# Nanobody swaps against a response regulatory domain

The target is a response regulatory domain-containing protein from the Bacteroidota/Chlorobiota group.

Target sequence: MKPKVKILYVDDEINALHALMLGLEDRGYEVLIAETGADALEILKTEIPDVIIADLRMAPMNGFELYLEIKKKTNLQSVVFFFLTAVDDFLAQKYGQTLGVDAYITKPIELDYLDSVIKQKIANK

Starting nanobody, numbered sequentially along the chain: QVQLQESGGGLVQPGGSLRLSCAASGTDLSRRSMGWYRQAPGKERELVASIFRSGSTLYAESVEGRFTISRDNVKNTLYLQMNSLKPEDTAMYYCRDLSRNSWGQGTQVTVSS

Predicted starting complex, target first:
Amino acid sequence: MKPKVKILYVDDEINALHALMLGLEDRGYEVLIAETGADALEILKTEIPDVIIADLRMAPMNGFELYLEIKKKTNLQSVVFFFLTAVDDFLAQKYGQTLGVDAYITKPIELDYLDSVIKQKIANK
Amino acid sequence: QVQLQESGGGLVQPGGSLRLSCAASGTDLSRRSMGWYRQAPGKERELVASIFRSGSTLYAESVEGRFTISRDNVKNTLYLQMNSLKPEDTAMYYCRDLSRNSWGQGTQVTVSS
């Protein structure tokens, strides 16, 4: 039996955490959640997901700060990283492209599209 | 090593109530986002209730208003109070740490007239 793709989803909005977790679980993913970037870093000490999906606008640690912390860790180099961003956050998207993130997913999230991007990025790793 | 042990399941008539418990060791539940899942015969496990690290709770539509998730940080125990039980609630119930792949063994709930 093939292990499920493991996703760590990071967002400080609990309704979003719940809704996306349910949607991804329904599509056969194993989902771990974190309410803050600091919580995510603590989880990553003992869990290595296939994909990290992080909301860009979080406090106190935003998604860019989380990404930079993760990139410092040699055991996390193979992890695919996505930002969730608002449609009107164009300058933040351009900045993230200079950092080399794997994808931007605009809100509102379309689960079929997100599923396809996850599969594409996992296949190309 | 994290261990989760569910208890409190049983046979109950429709309209009845049960309280499930999930005793934890090797982790501090006050710092975790936790969930109750259920698995009916022939179905996949489904999340029915969540309690987040902040203390906020969310429920699946099918159980909202009937089930209550809570935790006792002194006893390091997660609870699911299940009221107004229906035959559709018949399932094996599992607690889970939502920030890890840590599951309990399950406790059976059977709702039958």

Every structure and outcome here is a computed prediction, and none has been checked by experiment.

## 1. F52R

What happens when arginine replaces the binder's F52, a CDR2 residue lying against the target's I14, L17, I33 and E35?

The result is a predicted loss, so the starting design remains the incumbent, the best so far. The variant cannot be placed reliably on the target. A charged side chain probably suits this largely hydrophobic patch poorly.

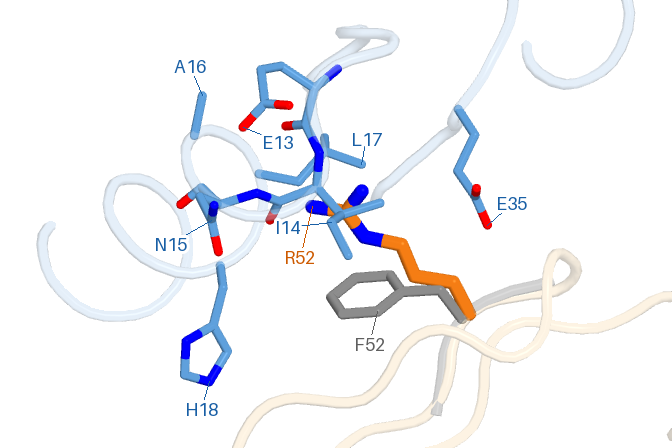
F52R is laid onto the earlier design's pose, with the old side chain gray, the new one orange and target residues, including I14, L17, H18 and E35, blue. Dashes in these pictures mark polar contacts in a single prediction; the description keeps to bonds found in a majority of the models.

## 2. L58F

The binder's L58, also in CDR2, touches the target's H18. How does phenylalanine fare in its place?

It brings a predicted gain, and L58F is carried forward. F58 keeps the H18 contact and reaches the target's I14 and N15, although the binder's F52 loses touch with target E35. The broad ring likely helps by covering more of the helix surface.

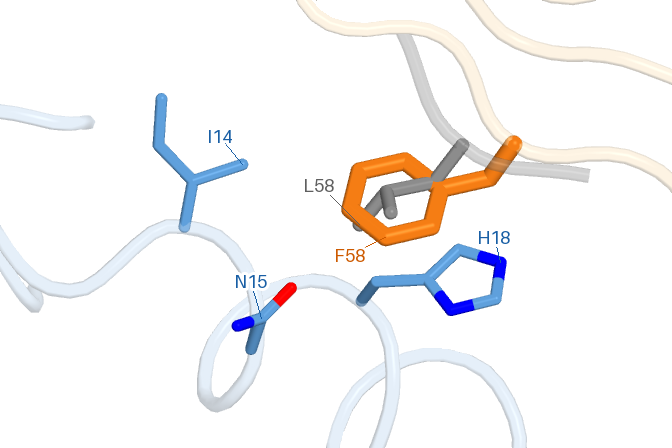
L58F is shown with target residues I14, N15 and H18.

## 3. F58S

What if the binder's F58, now resting against the target's I14, N15 and H18, becomes serine?

This is a predicted loss, and the incumbent keeps F58. No dependable binding arrangement emerges. Serine is presumably too small and polar to cover the helix as the ring does.

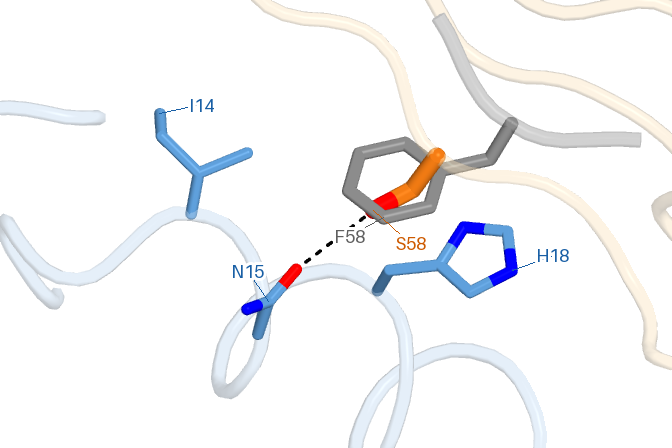
F58S appears beside target residues I14, N15 and H18.

## 4. S99L

In CDR3, the binder's S99 sits against the target's I43. What does leucine do here?

It causes a large predicted loss, so S99 stays. The modelled complex is too uncertain to read contacts from. Although leucine seems a natural partner for isoleucine, there may be room here only for a small side chain.

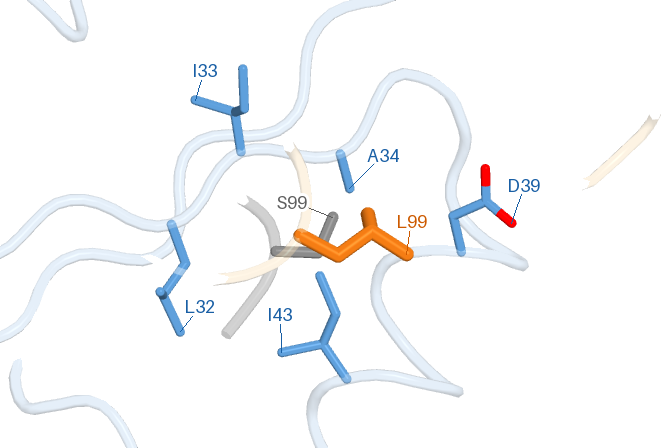
S99L is shown among target residues L32, I33, A34, D39 and I43.

## 5. R96L

The binder's R96, in CDR3, forms a salt bridge with the target's E25 and a hydrogen bond to the backbone of its V31. What follows from a swap to leucine?

A large predicted loss follows, and the incumbent stands. The variant has no well-defined placement. Leucine's hydrocarbon side chain can make neither polar interaction, which is the likely cost.

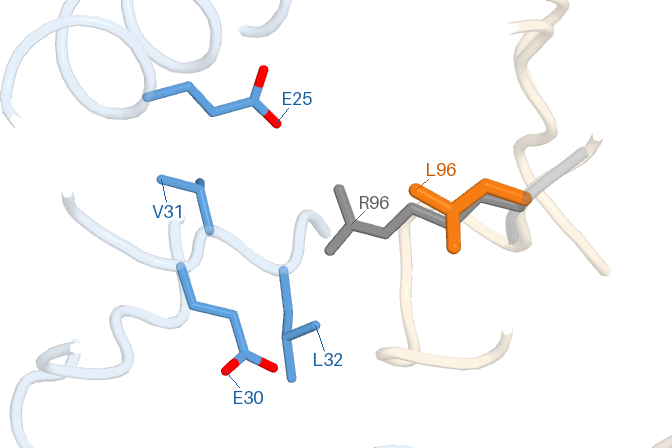
R96L is drawn with target residues E25, E30, V31 and L32.

## 6. F58P

How does proline compare with the binder's F58, which lies across the target's I14, N15 and H18?

The comparison shows a predicted loss, and F58 is retained. P58 touches only H18, while the binder's S56 picks up a contact with target I14. That seems too little to replace the ring's coverage, and proline may also strain the local backbone.

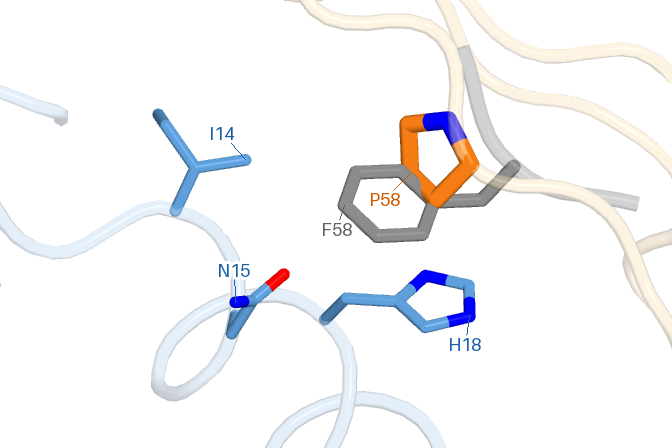
F58P is shown with target residues I14, N15 and H18.

## 7. F52Q

In the incumbent, F52 contacts the target's I14, L17, H18 and I33. What is the effect of glutamine there?

The design suffers a large predicted loss and is set aside. Its position on the target is uncertain. Glutamine is neutral, so charge alone cannot explain the results at this site; the missing hydrophobic ring is a likelier common cause.

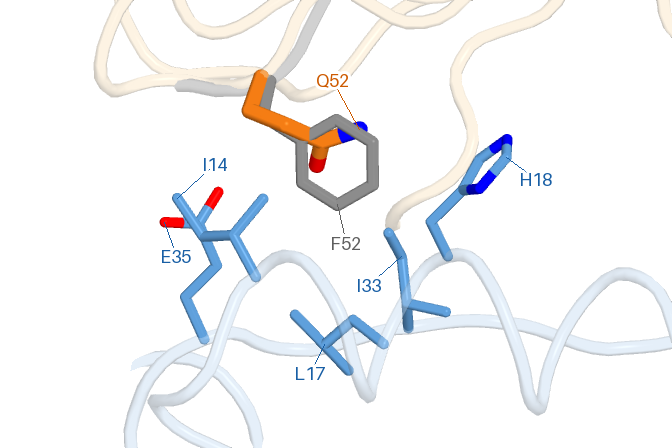
F52Q is laid onto the earlier design's pose beside target residues I14, L17, H18, I33 and E35.

## 8. R96Q

What happens if glutamine takes over from the binder's R96, the partner of the target's E25 side chain and V31 backbone?

The predicted loss is large, and R96 stays. No trustworthy complex is found. Glutamine can donate hydrogen bonds, but it is shorter than arginine and uncharged, which suggests that polarity alone is insufficient.

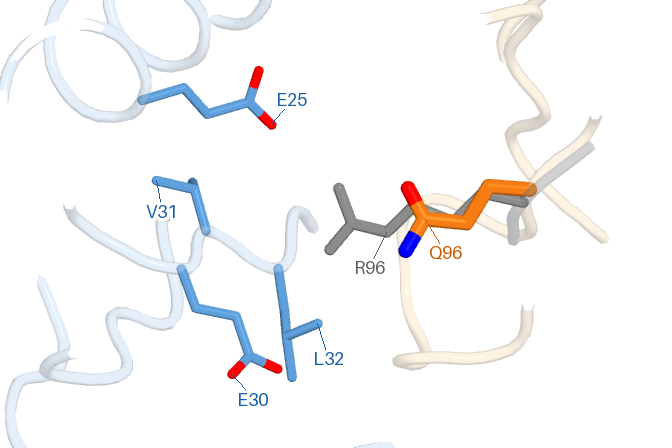
R96Q appears with target residues E25, E30, V31 and L32.

## 9. R96E

The binder's R96 pairs with the target's E25 and bonds to the backbone of its V31. What does reversing the charge with glutamate do?

It produces a large predicted loss, leaving the incumbent in place. The new contacts cannot be read with confidence. Glutamate would be expected to repel E25, and it cannot ordinarily donate a hydrogen bond to a backbone carbonyl.

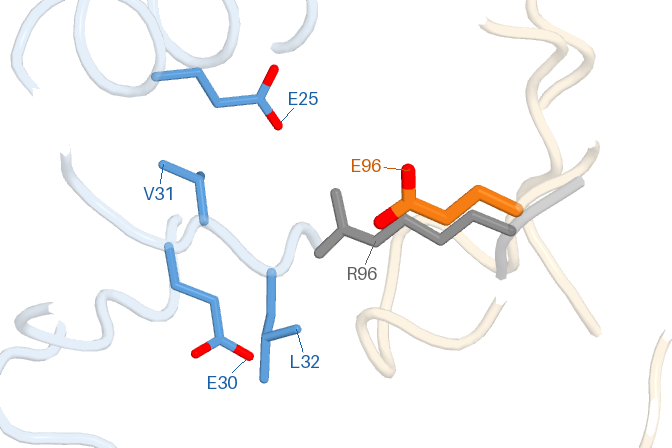
R96E is shown beside target residues E25, E30, V31 and L32.

## 10. R53Y

In CDR2, the binder's R53 makes a salt bridge with the target's D39 and a backbone hydrogen bond to its E35. How does tyrosine fare?

Tyrosine gives a predicted loss and is not kept. Y53 leans against D39 without the charge pairing, and the nanobody shifts. The binder's L47 now meets target H18 and its F52 meets target E35, but its S33 loses a hydrogen bond to E35 and its Y37 loses both its hydrogen bond and its packing with target E25. Arginine may therefore help hold the wider interface in register.

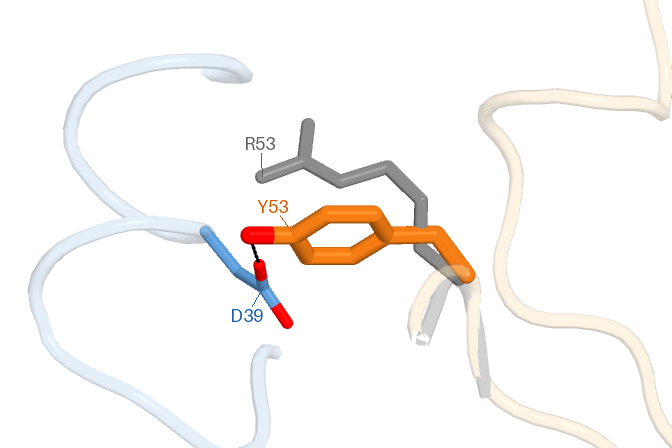
R53Y is shown with target residue D39, with the old binder laid onto the new pose.

## 11. N101A

The binder's N101, in CDR3, touches the target's E30 and hydrogen-bonds to it. What comes of trimming it to alanine?

A large predicted gain makes this design, carrying L58F and N101A, the incumbent. The E30 contacts disappear, and the backbone of A101 hydrogen-bonds to the target's E47. The smaller side chain may let the loop settle more comfortably, so an existing hydrogen bond is not always worth preserving.

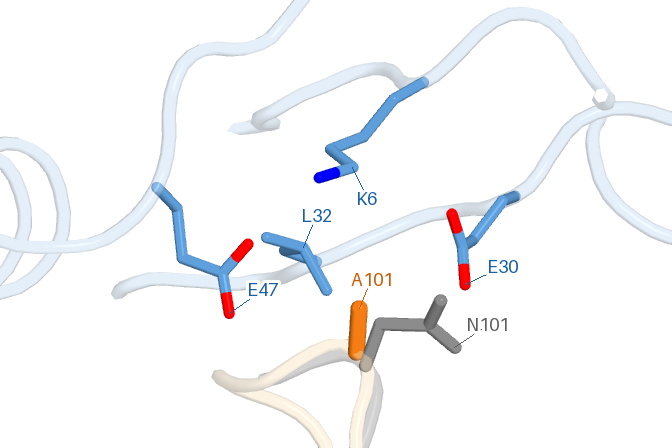
N101A is drawn with target residues K6, E30, L32 and E47.

## 12. S99L

With A101 nearby, the binder's S99 still rests against the target's I43. How does leucine fare in this setting?

Once again the predicted loss is large, and serine is retained. The variant finds no convincing fit. The repeat suggests a local constraint, perhaps crowding, that N101A does not relieve.

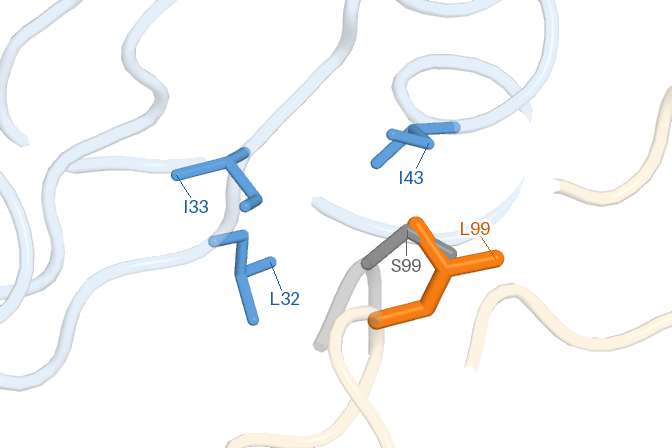
S99L appears beside target residues L32, I33 and I43.

## 13. R96T

What does threonine do in place of the binder's R96, which still links the target's E25 and the backbone of its V31?

It brings a large predicted loss, so the incumbent is unchanged. How the variant would dock is unresolved. Like leucine, glutamine and glutamate, threonine lacks the long reach and positive charge that this site appears to need.

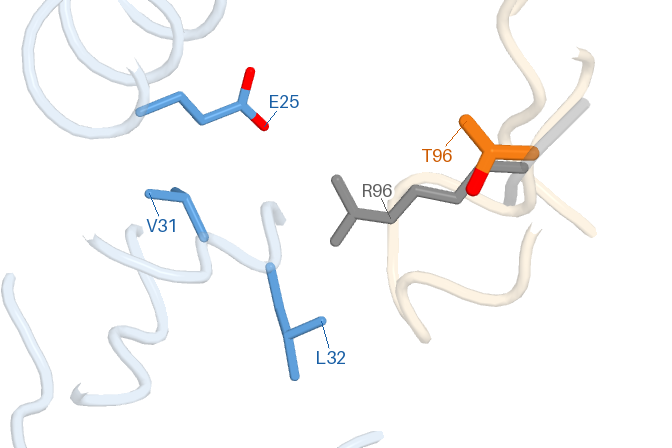
R96T is shown with target residues E25, V31 and L32.

## 14. S50Q

The binder's S50, in CDR2, only grazes the target's H18. What if it grows into glutamine?

The prediction is essentially level, and the incumbent keeps S50. Q50 hydrogen-bonds to H18, and the binder's F52 regains contact with target E35. These added contacts do not explain the flat result.

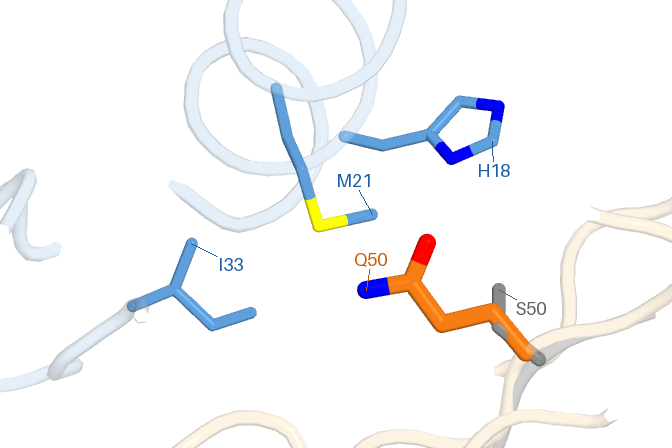
S50Q is drawn with target residues H18, M21 and I33.

## 15. F52L

How does leucine compare with the binder's F52, which nestles among the target's I14, L17, H18 and I33?

The swap ends in a large predicted loss, and F52 stays. L52 touches the target's I14, H18 and E35 but misses L17 and I33. Elsewhere, the binder's S50 gains a hydrogen bond to H18, while its L98 loses contact with target M21. Hydrophobicity alone seems inadequate, and the ring's size and shape probably matter too.

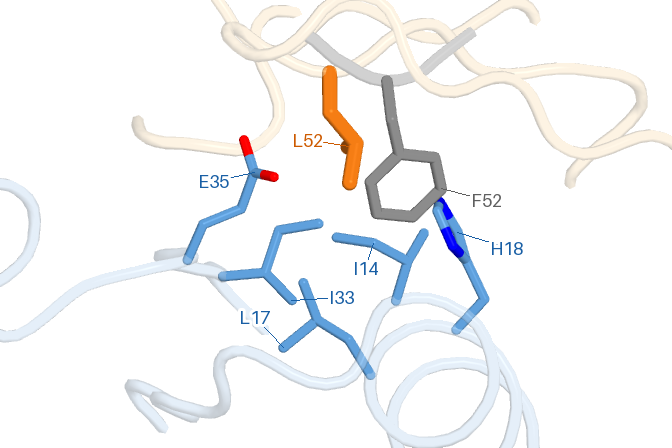
F52L is shown among target residues I14, L17, H18, I33 and E35.

## 16. F58E

The binder's F58 spans the target's I14, N15 and H18. What is the effect of glutamate here?

There is a predicted loss, and the swap is dropped. E58 keeps only the H18 contact, though the binder's R53 gains a backbone hydrogen bond to target E35. As with the other alternatives to F58, reduced coverage of the helix is a plausible cause.

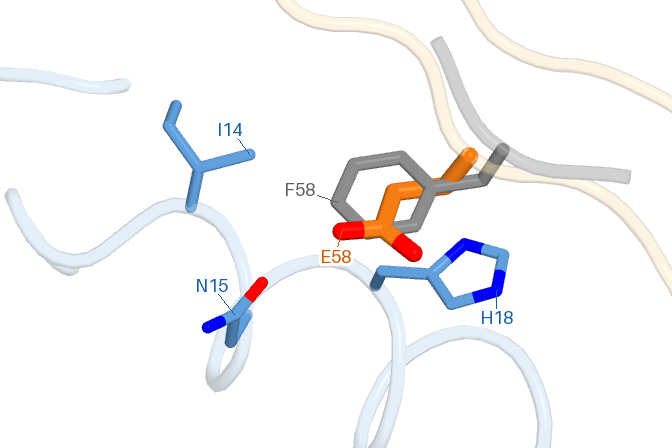
F58E appears with target residues I14, N15 and H18.

## 17. S56I

In CDR2, the binder's S56 just brushes the target's I14. What happens when it becomes isoleucine?

The design earns a predicted gain and becomes the incumbent. I56 sits against I14, and the binder's R53 adds a salt bridge with target E35. The fuller hydrophobic contact likely helps, and the new charge pair may contribute as well.

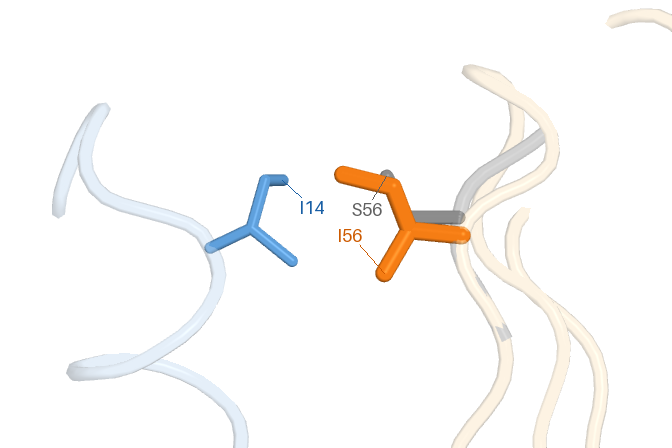
S56I is shown beside target residue I14.

## The resulting design

The best design overall combines S56I, L58F and N101A. It shows a large predicted gain over the start, and its interface is modelled with confidence.

Final sequence: QVQLQESGGGLVQPGGSLRLSCAASGTDLSRRSMGWYRQAPGKERELVASIFRSGITFYAESVEGRFTISRDNVKNTLYLQMNSLKPEDTAMYYCRDLSRASWGQGTQVTVSS

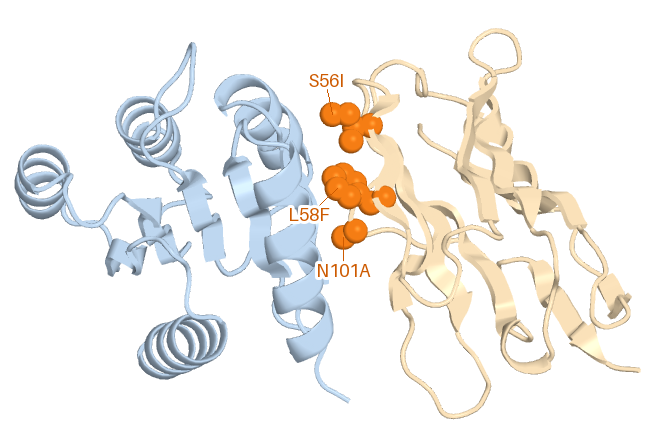
The whole final complex is shown with the target pale blue, the binder pale orange and the side chains changed by S56I, L58F and N101A as orange spheres.

## What this target wants from a binder

The predictions favor hydrophobic coverage of the target helix around I14 to H18. On the binder, that means phenylalanine at 52, reaching the target's L17 and I33, another phenylalanine at 58 and isoleucine at 56.

They also favor arginines facing the target's acidic residues. The binder's R96 joins target E25 to the V31 backbone and tolerates none of the replacements tried, while its R53 pairs with target E35 and D39. Small side chains are preferred at binder positions 99 and 101: serine beside the target's I43 and I33 backbone, and alanine near its E47.

In the final model, the binder's S33, Y37 and L47 also meet the target's E35, E25 and L22, respectively. Its L98 touches target M21 and I33 and pairs backbone to backbone with I33. These binder positions are never swapped, so their preferences are untested.

For predicted binding, avoid giving up the rings at binder positions 52 and 58, replacing the arginines at 53 and 96, or putting a bulky residue such as leucine at 99.